User: The target is a polymerase nucleotidyl transferase domain-containing protein from Nocardioides: MSKTAAPARKPLSGPTGRRVAACRAELLEVLRRHGVTNPEIFGSAARGDDREGSDVDLLVDFPPGTSIIDIIGIQHELEDLLGVPVDLVPRSGLKERVRSRAAKDLLPL

The starting antibody Fv is: VH: EVQLVESGGGLVQPGGSLRLSCAASGYSFGDSAINWVRQAPGKGLEWVGWILTAKGTTTYAADFKRRFTFSLDTSKSTAYLQMNSLRAEDTAVYYCAKKVFDLDKGGVSKEVWGQGTLVTVSS VL: DIQLTQSPSSLSASVGDRVTITCSASQDISKFLNWYQQKPGKAPKVLIYFADRLESGVPSRFSGSGSGTDFTLTISSLQPEDFATYYCQQKYSYPYTFGQGTKVEIK

Where does it sit?

Model: On a largely helical surface spanning P15 to R33 and H76 to L82, plus loop residues E52, G53 and G83 to P85. All structures and outcomes here are model predictions, not measurements. Numbering runs sequentially along each chain. Binder residues carry VH or VL, and unlabelled ones are the target's. Each mutant builds on, and is compared with, the best design so far.

User: VH S32 in CDR-H1 makes a backbone-to-backbone hydrogen bond with G83. What is the expected effect of VH S32L?

Model: It is expected to diminish binding greatly. The model cannot place this mutant with confidence. Leucine may be too bulky where the two backbones meet.

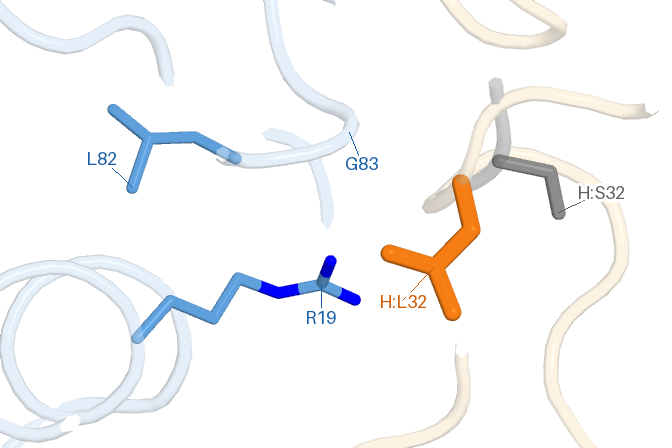
VH S32L near R19, L82 and G83, with the old side chain gray, the new one orange and target residues blue. Throughout, dashed lines are the polar contacts of just the one model drawn; the text goes by what most predictions agree on, which may be fewer bonds.

User: VH D31 forms a salt bridge with R19 and hydrogen-bonds to G53's backbone, but lies beside the like-charged E52. Does VH D31R tighten or loosen the modelled complex?

Model: Neither, so aspartate stays. Arginine keeps a backbone hydrogen bond to R19 and rests against E52 and G53. Relief from repulsion may offset the lost salt bridge and G53 bond.

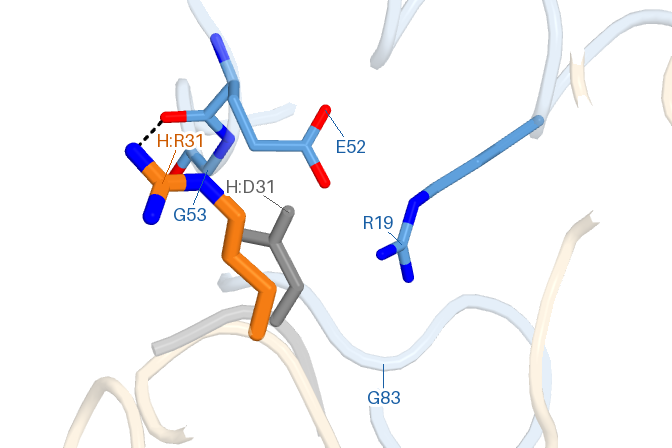
VH D31R with R19, E52, G53 and G83.

User: VH K99 in CDR-H3 hydrogen-bonds to the backbone of L81. Would VH K99Y mature affinity?

Model: No, predicted affinity erodes sharply, and no reliable pose emerges. Lysine's slim, positive side chain probably suits the backbone carbonyls at this helix end better than a rigid ring.

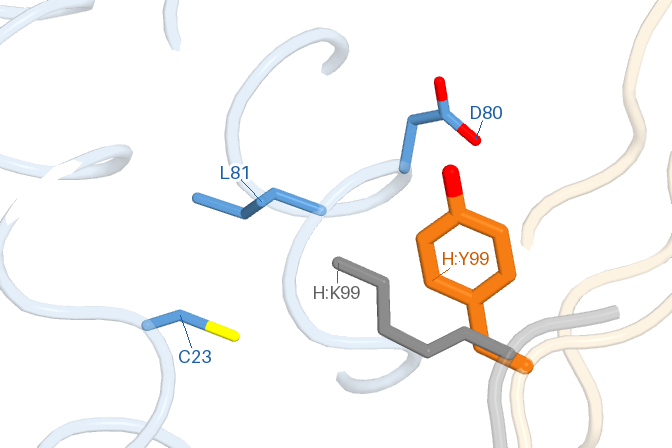
VH K99Y laid onto the earlier pose, with C23, D80 and L81.

User: VL F32 in CDR-L1 lies against E29 and V30. Does VL F32Q enhance binding?

Model: No, predicted binding is much diminished. Glutamine reaches E29 but loses V30, and a new contact between VL Y94 and E77 does not compensate. The ring likely provides nonpolar cover that an amide cannot.

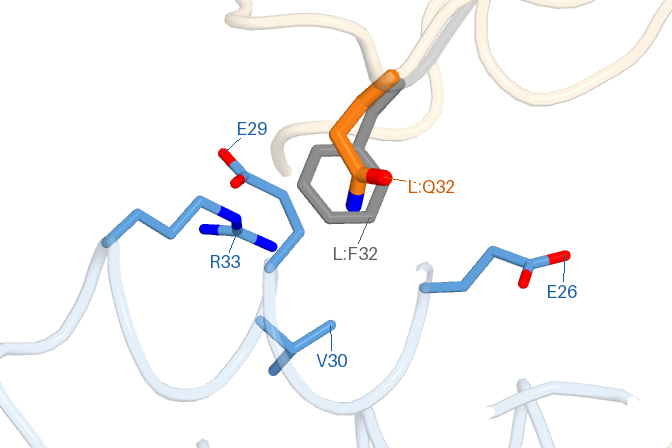
VL F32Q with E26, E29, V30 and R33.

User: VH S28 touches E52, VH S32 bonds to G83, and VH G107 grazes R18 and A22. What should I expect from VH S28N + VH S32I + VH G107F?

Model: A large predicted loss, with no trustworthy pose. Isoleucine could crowd VH 32, as suspected for leucine, but the mutations' effects cannot be separated.

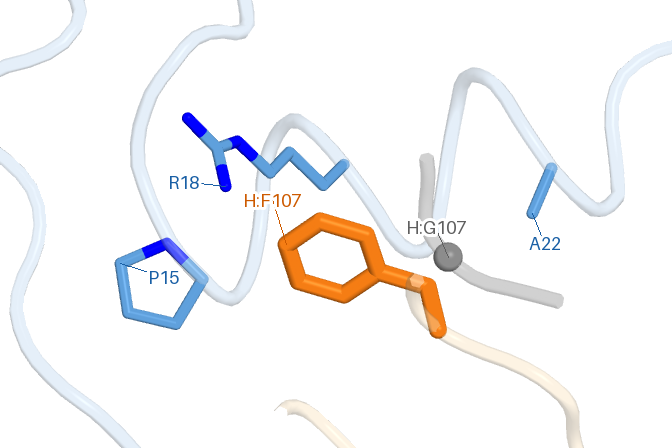
VH G107F with P15, R18 and A22.

User: VH G30 brushes G83, while VH L52 in CDR-H2 contacts E79, G83 and V84. Does VH G30R + VH L52F tighten or loosen the complex?

Model: The modelled complex is about as tight as before, so neither is kept. Arginine still only brushes G83. Phenylalanine adds P85, but VH A33 loses its contact with D80 and VH W50 loses H76, so the gains and losses may cancel.

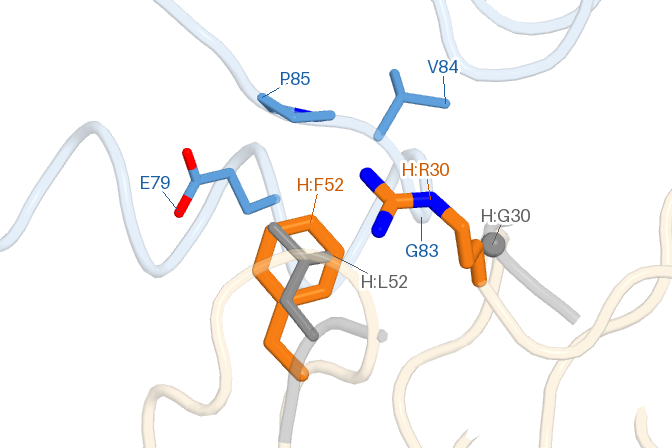
VH L52F + VH G30R with E79, G83, V84 and P85.

User: VH T57 rests on H76. Is VH T57F an affinity-maturing mutation?

Model: No, it erodes predicted affinity. Phenylalanine also rests on H76 and finds no new partner. The contacts do not explain the loss.

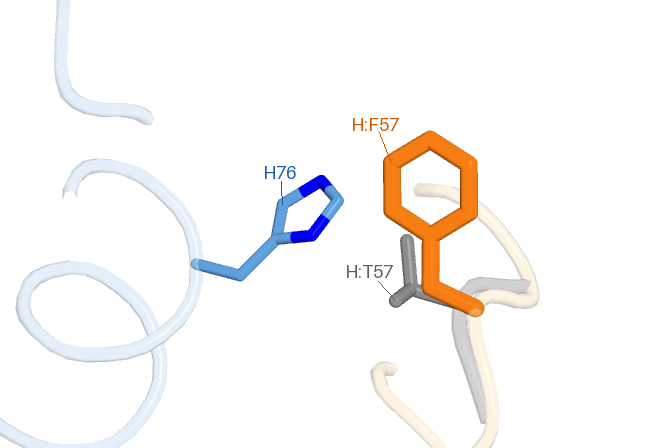
VH T57F with H76, the old binder laid onto the new pose.

User: VH A33 sits against D80. Is binding enhanced by VH A33V?

Model: Yes, in the prediction, and this becomes the best design so far. Valine still contacts D80. Its extra methyl groups plausibly fill the space there more snugly.

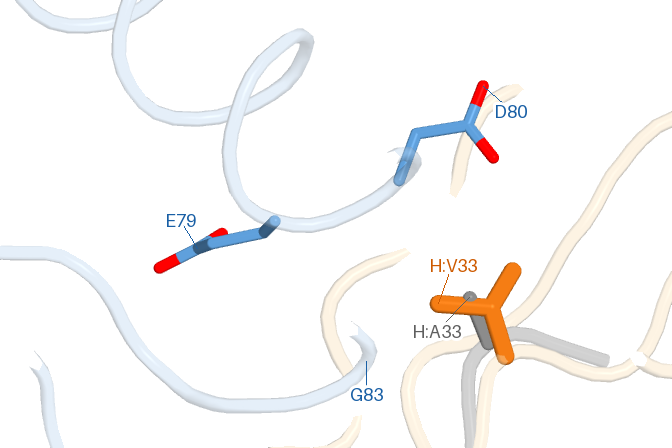
VH A33V with E79, D80 and G83.

User: In CDR-L3, VL Y92 lies against R33 and hydrogen-bonds to it through its backbone, while VL Y96 hydrogen-bonds to D80. What is expected of VL Y92F + VL Y96H?

Model: Enhanced predicted binding, so both carry forward with VH V33. Phenylalanine preserves the R33 contacts. Histidine hardly reaches D80, but VL Y94 now hydrogen-bonds to it. That handover may help, though neither mutation is tested alone.

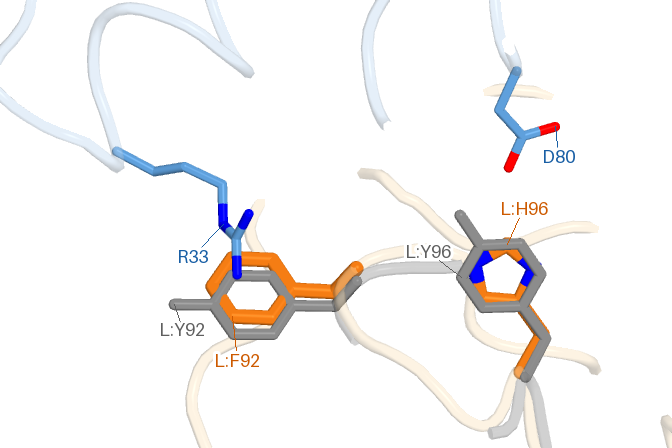
VL Y92F + VL Y96H with R33 and D80.

User: VH D31 pairs with R19, VH K55 pairs with E79 and touches P85, and VL Y94 bonds to D80. Does VH D31E + VH K55R + VL Y94R tighten or loosen things?

Model: It loosens the modelled complex. VH R55 adds a salt bridge with D87, but VH E31 loses the one with R19 and remains near E52's negative charge. VL R94 gives up D80 to lie against H76. Those losses may outweigh the extra charge pair.

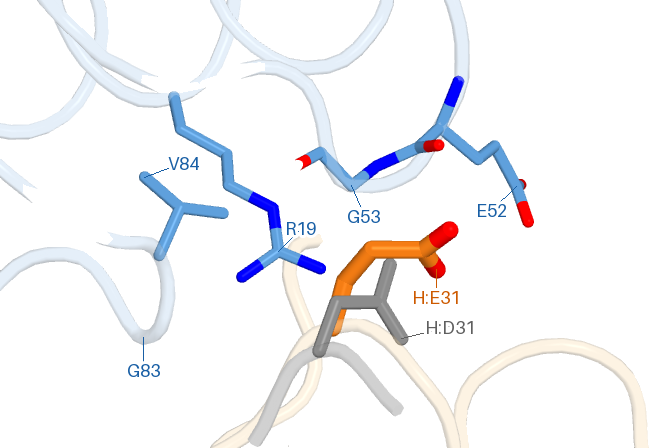
VH D31E with R19, E52, G53, G83 and V84.

User: VL F50 in CDR-L2 covers A25 and E26. Would VL F50I mature affinity?

Model: No, computed affinity falls steeply. Isoleucine retains only E26, although VH L52 picks up P85. A flat ring seems to span this helix face better than a branched chain.

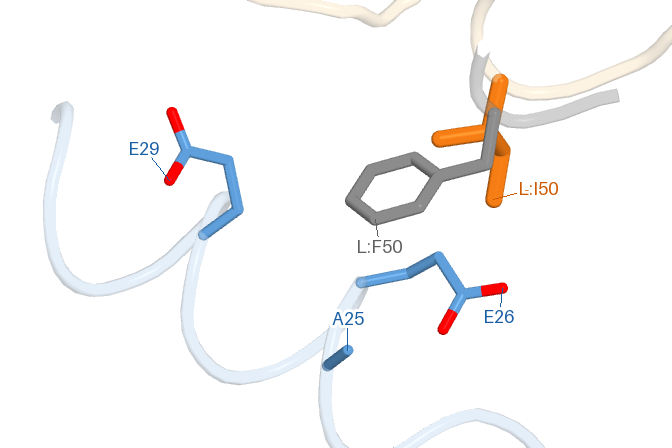
VL F50I with A25, E26 and E29.

User: VH D31 still lies between R19 and E52, VL F92 contacts R33, and VL H96 scarcely meets D80. Does VH D31N + VL F92Y + VL H96K enhance binding?

Model: Yes, predicted binding improves, making this the best design so far. VH N31 gives up the R19 salt bridge but keeps the backbone bond, and hydrogen-bonds to E52 instead of repelling it. The restored VL Y92 adds a hydrogen bond to R33, and VL K96 forms a salt bridge with D80. Any of these could contribute.

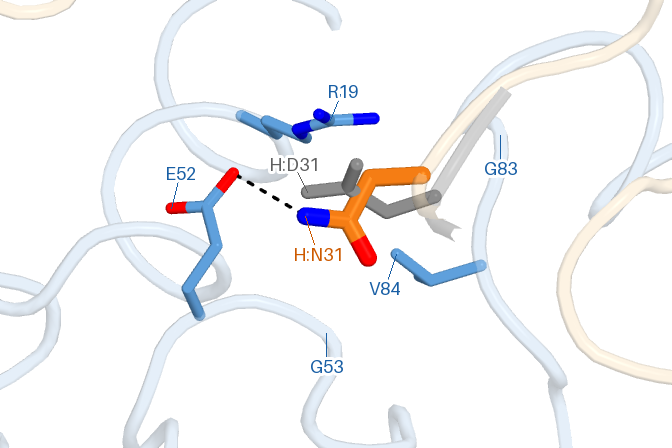
VH D31N with R19, E52, G53, G83 and V84.

User: VH F101 nestles against R19, C23 and L82, while VL Y94 and VL K96 both hold D80. What is the expected effect of VH F101L + VL Y94A + VL K96P?

Model: Binding is expected to drop greatly, and the pose is uncertain. Shrinking a nonpolar anchor while removing two partners of D80 probably takes away too much, but the blame cannot be divided.

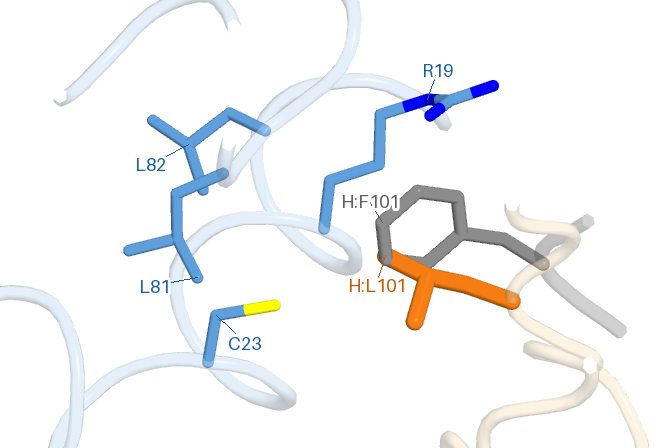
VH F101L with R19, C23, L81 and L82.

User: VH N31 bonds to R19 and E52, VH V33 touches D80, and VH L103 contacts P15 and R18, with a backbone bond to R18. Does VH N31Y + VH V33N + VH L103P tighten or loosen the complex?

Model: It loosens the modelled complex greatly, and the pose changes. VH Y31 moves to A22 and C23, VH N33 bonds to D80's backbone, and VH P103 has no lasting contact. Proline lacks a backbone NH and may distort CDR-H3, though any of the three could drive the shift.

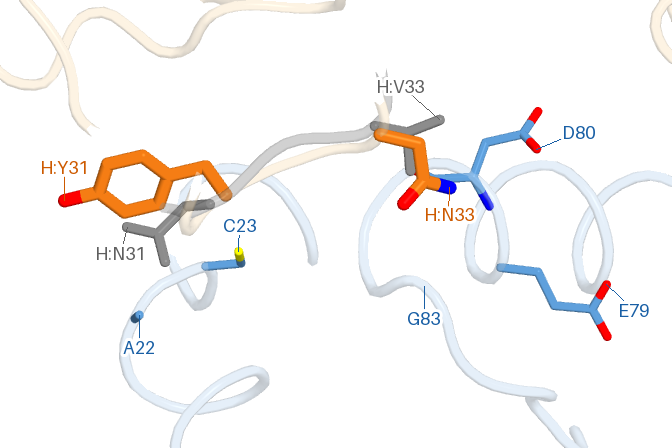
VH N31Y + VH V33N with A22, C23, E79, D80 and G83, the old binder laid onto the new pose.

User: Framework residue VL Y49 skims E26, and VL Y94 bonds to D80. Is VL Y49M + VL Y94K affinity-maturing?

Model: No, it erodes predicted affinity. Neither new residue keeps a stable target contact. Losing the D80 bond is a plausible cause, as in the mutant with VL R94, but neither mutant isolates it.

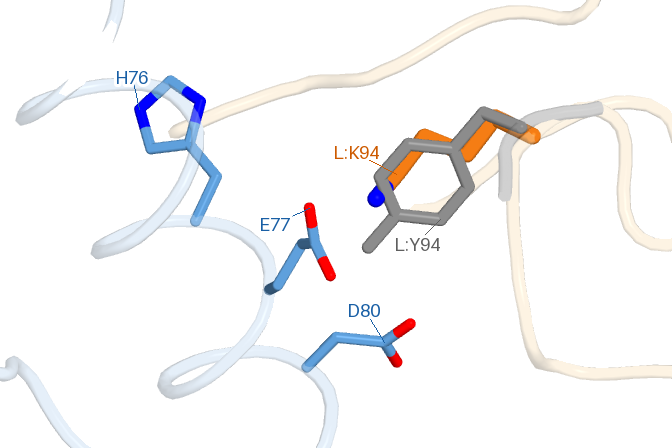
VL Y94K with H76, E77 and D80.

User: VH S32 still has its backbone bond to G83. Is binding enhanced by VH S32R?

Model: No, the model has it greatly diminished. Arginine keeps that bond and gains a salt bridge with E52, but approaches the positive R19, and VH N31 loses its backbone bond to R19. Together with the leucine and isoleucine mutants, this suggests little room for a larger side chain.

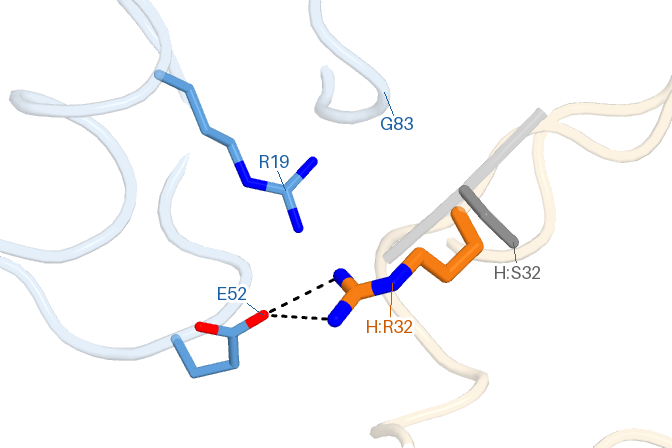
VH S32R with R19, E52 and G83.

User: Which design is best overall?

Model: The one carrying VH D31N + VH A33V + VL Y96K relative to the start: VH: EVQLVESGGGLVQPGGSLRLSCAASGYSFGNSVINWVRQAPGKGLEWVGWILTAKGTTTYAADFKRRFTFSLDTSKSTAYLQMNSLRAEDTAVYYCAKKVFDLDKGGVSKEVWGQGTLVTVSS VL: DIQLTQSPSSLSASVGDRVTITCSASQDISKFLNWYQQKPGKAPKVLIYFADRLESGVPSRFSGSGSGTDFTLTISSLQPEDFATYYCQQKYSYPKTFGQGTKVEIK

It is predicted to bind far better than the starting design, with a confidently modelled interface.

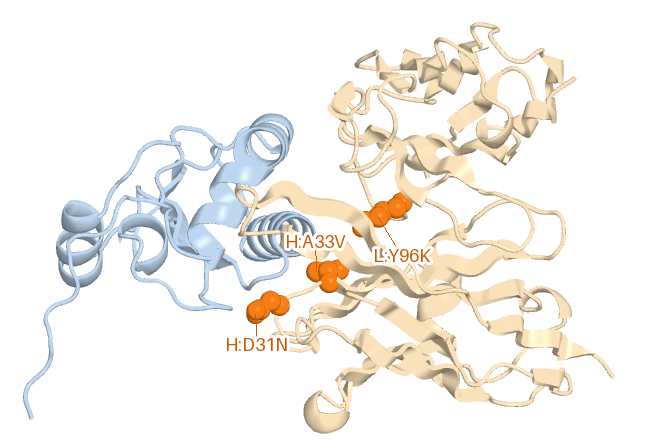
The whole final complex, with the target pale blue, the binder pale orange and side chains that differ from the start as orange spheres.

User: What does this target want from a binder?

Model: Around D80, the predictions favor a compact nonpolar valine at VH 33, hydrogen bonds from VH W50 and VL Y94, and a positive partner at VL 96. Between R19 and E52 they favor neutral, polar VH N31, although the support for it and for VL K96 comes from one combined mutant.

They also favor aromatic rings at VL 32 and VL 50 along the A25 to V30 helix face, small serine at VH 32 beside G83, and lysine at VH 99 for L81's backbone. VH F101 and VH L103 supply nonpolar contacts, and VL Y92 holds R33, but these are only varied alongside other mutations.

Avoid bulk at VH 32, rings at VH 57 or VH 99, and giving up the aromatics at VL 32 and VL 50. Be wary of adding a salt bridge at the cost of existing hydrogen bonds, since both mutants here that pair a new arginine with an acid lose predicted affinity.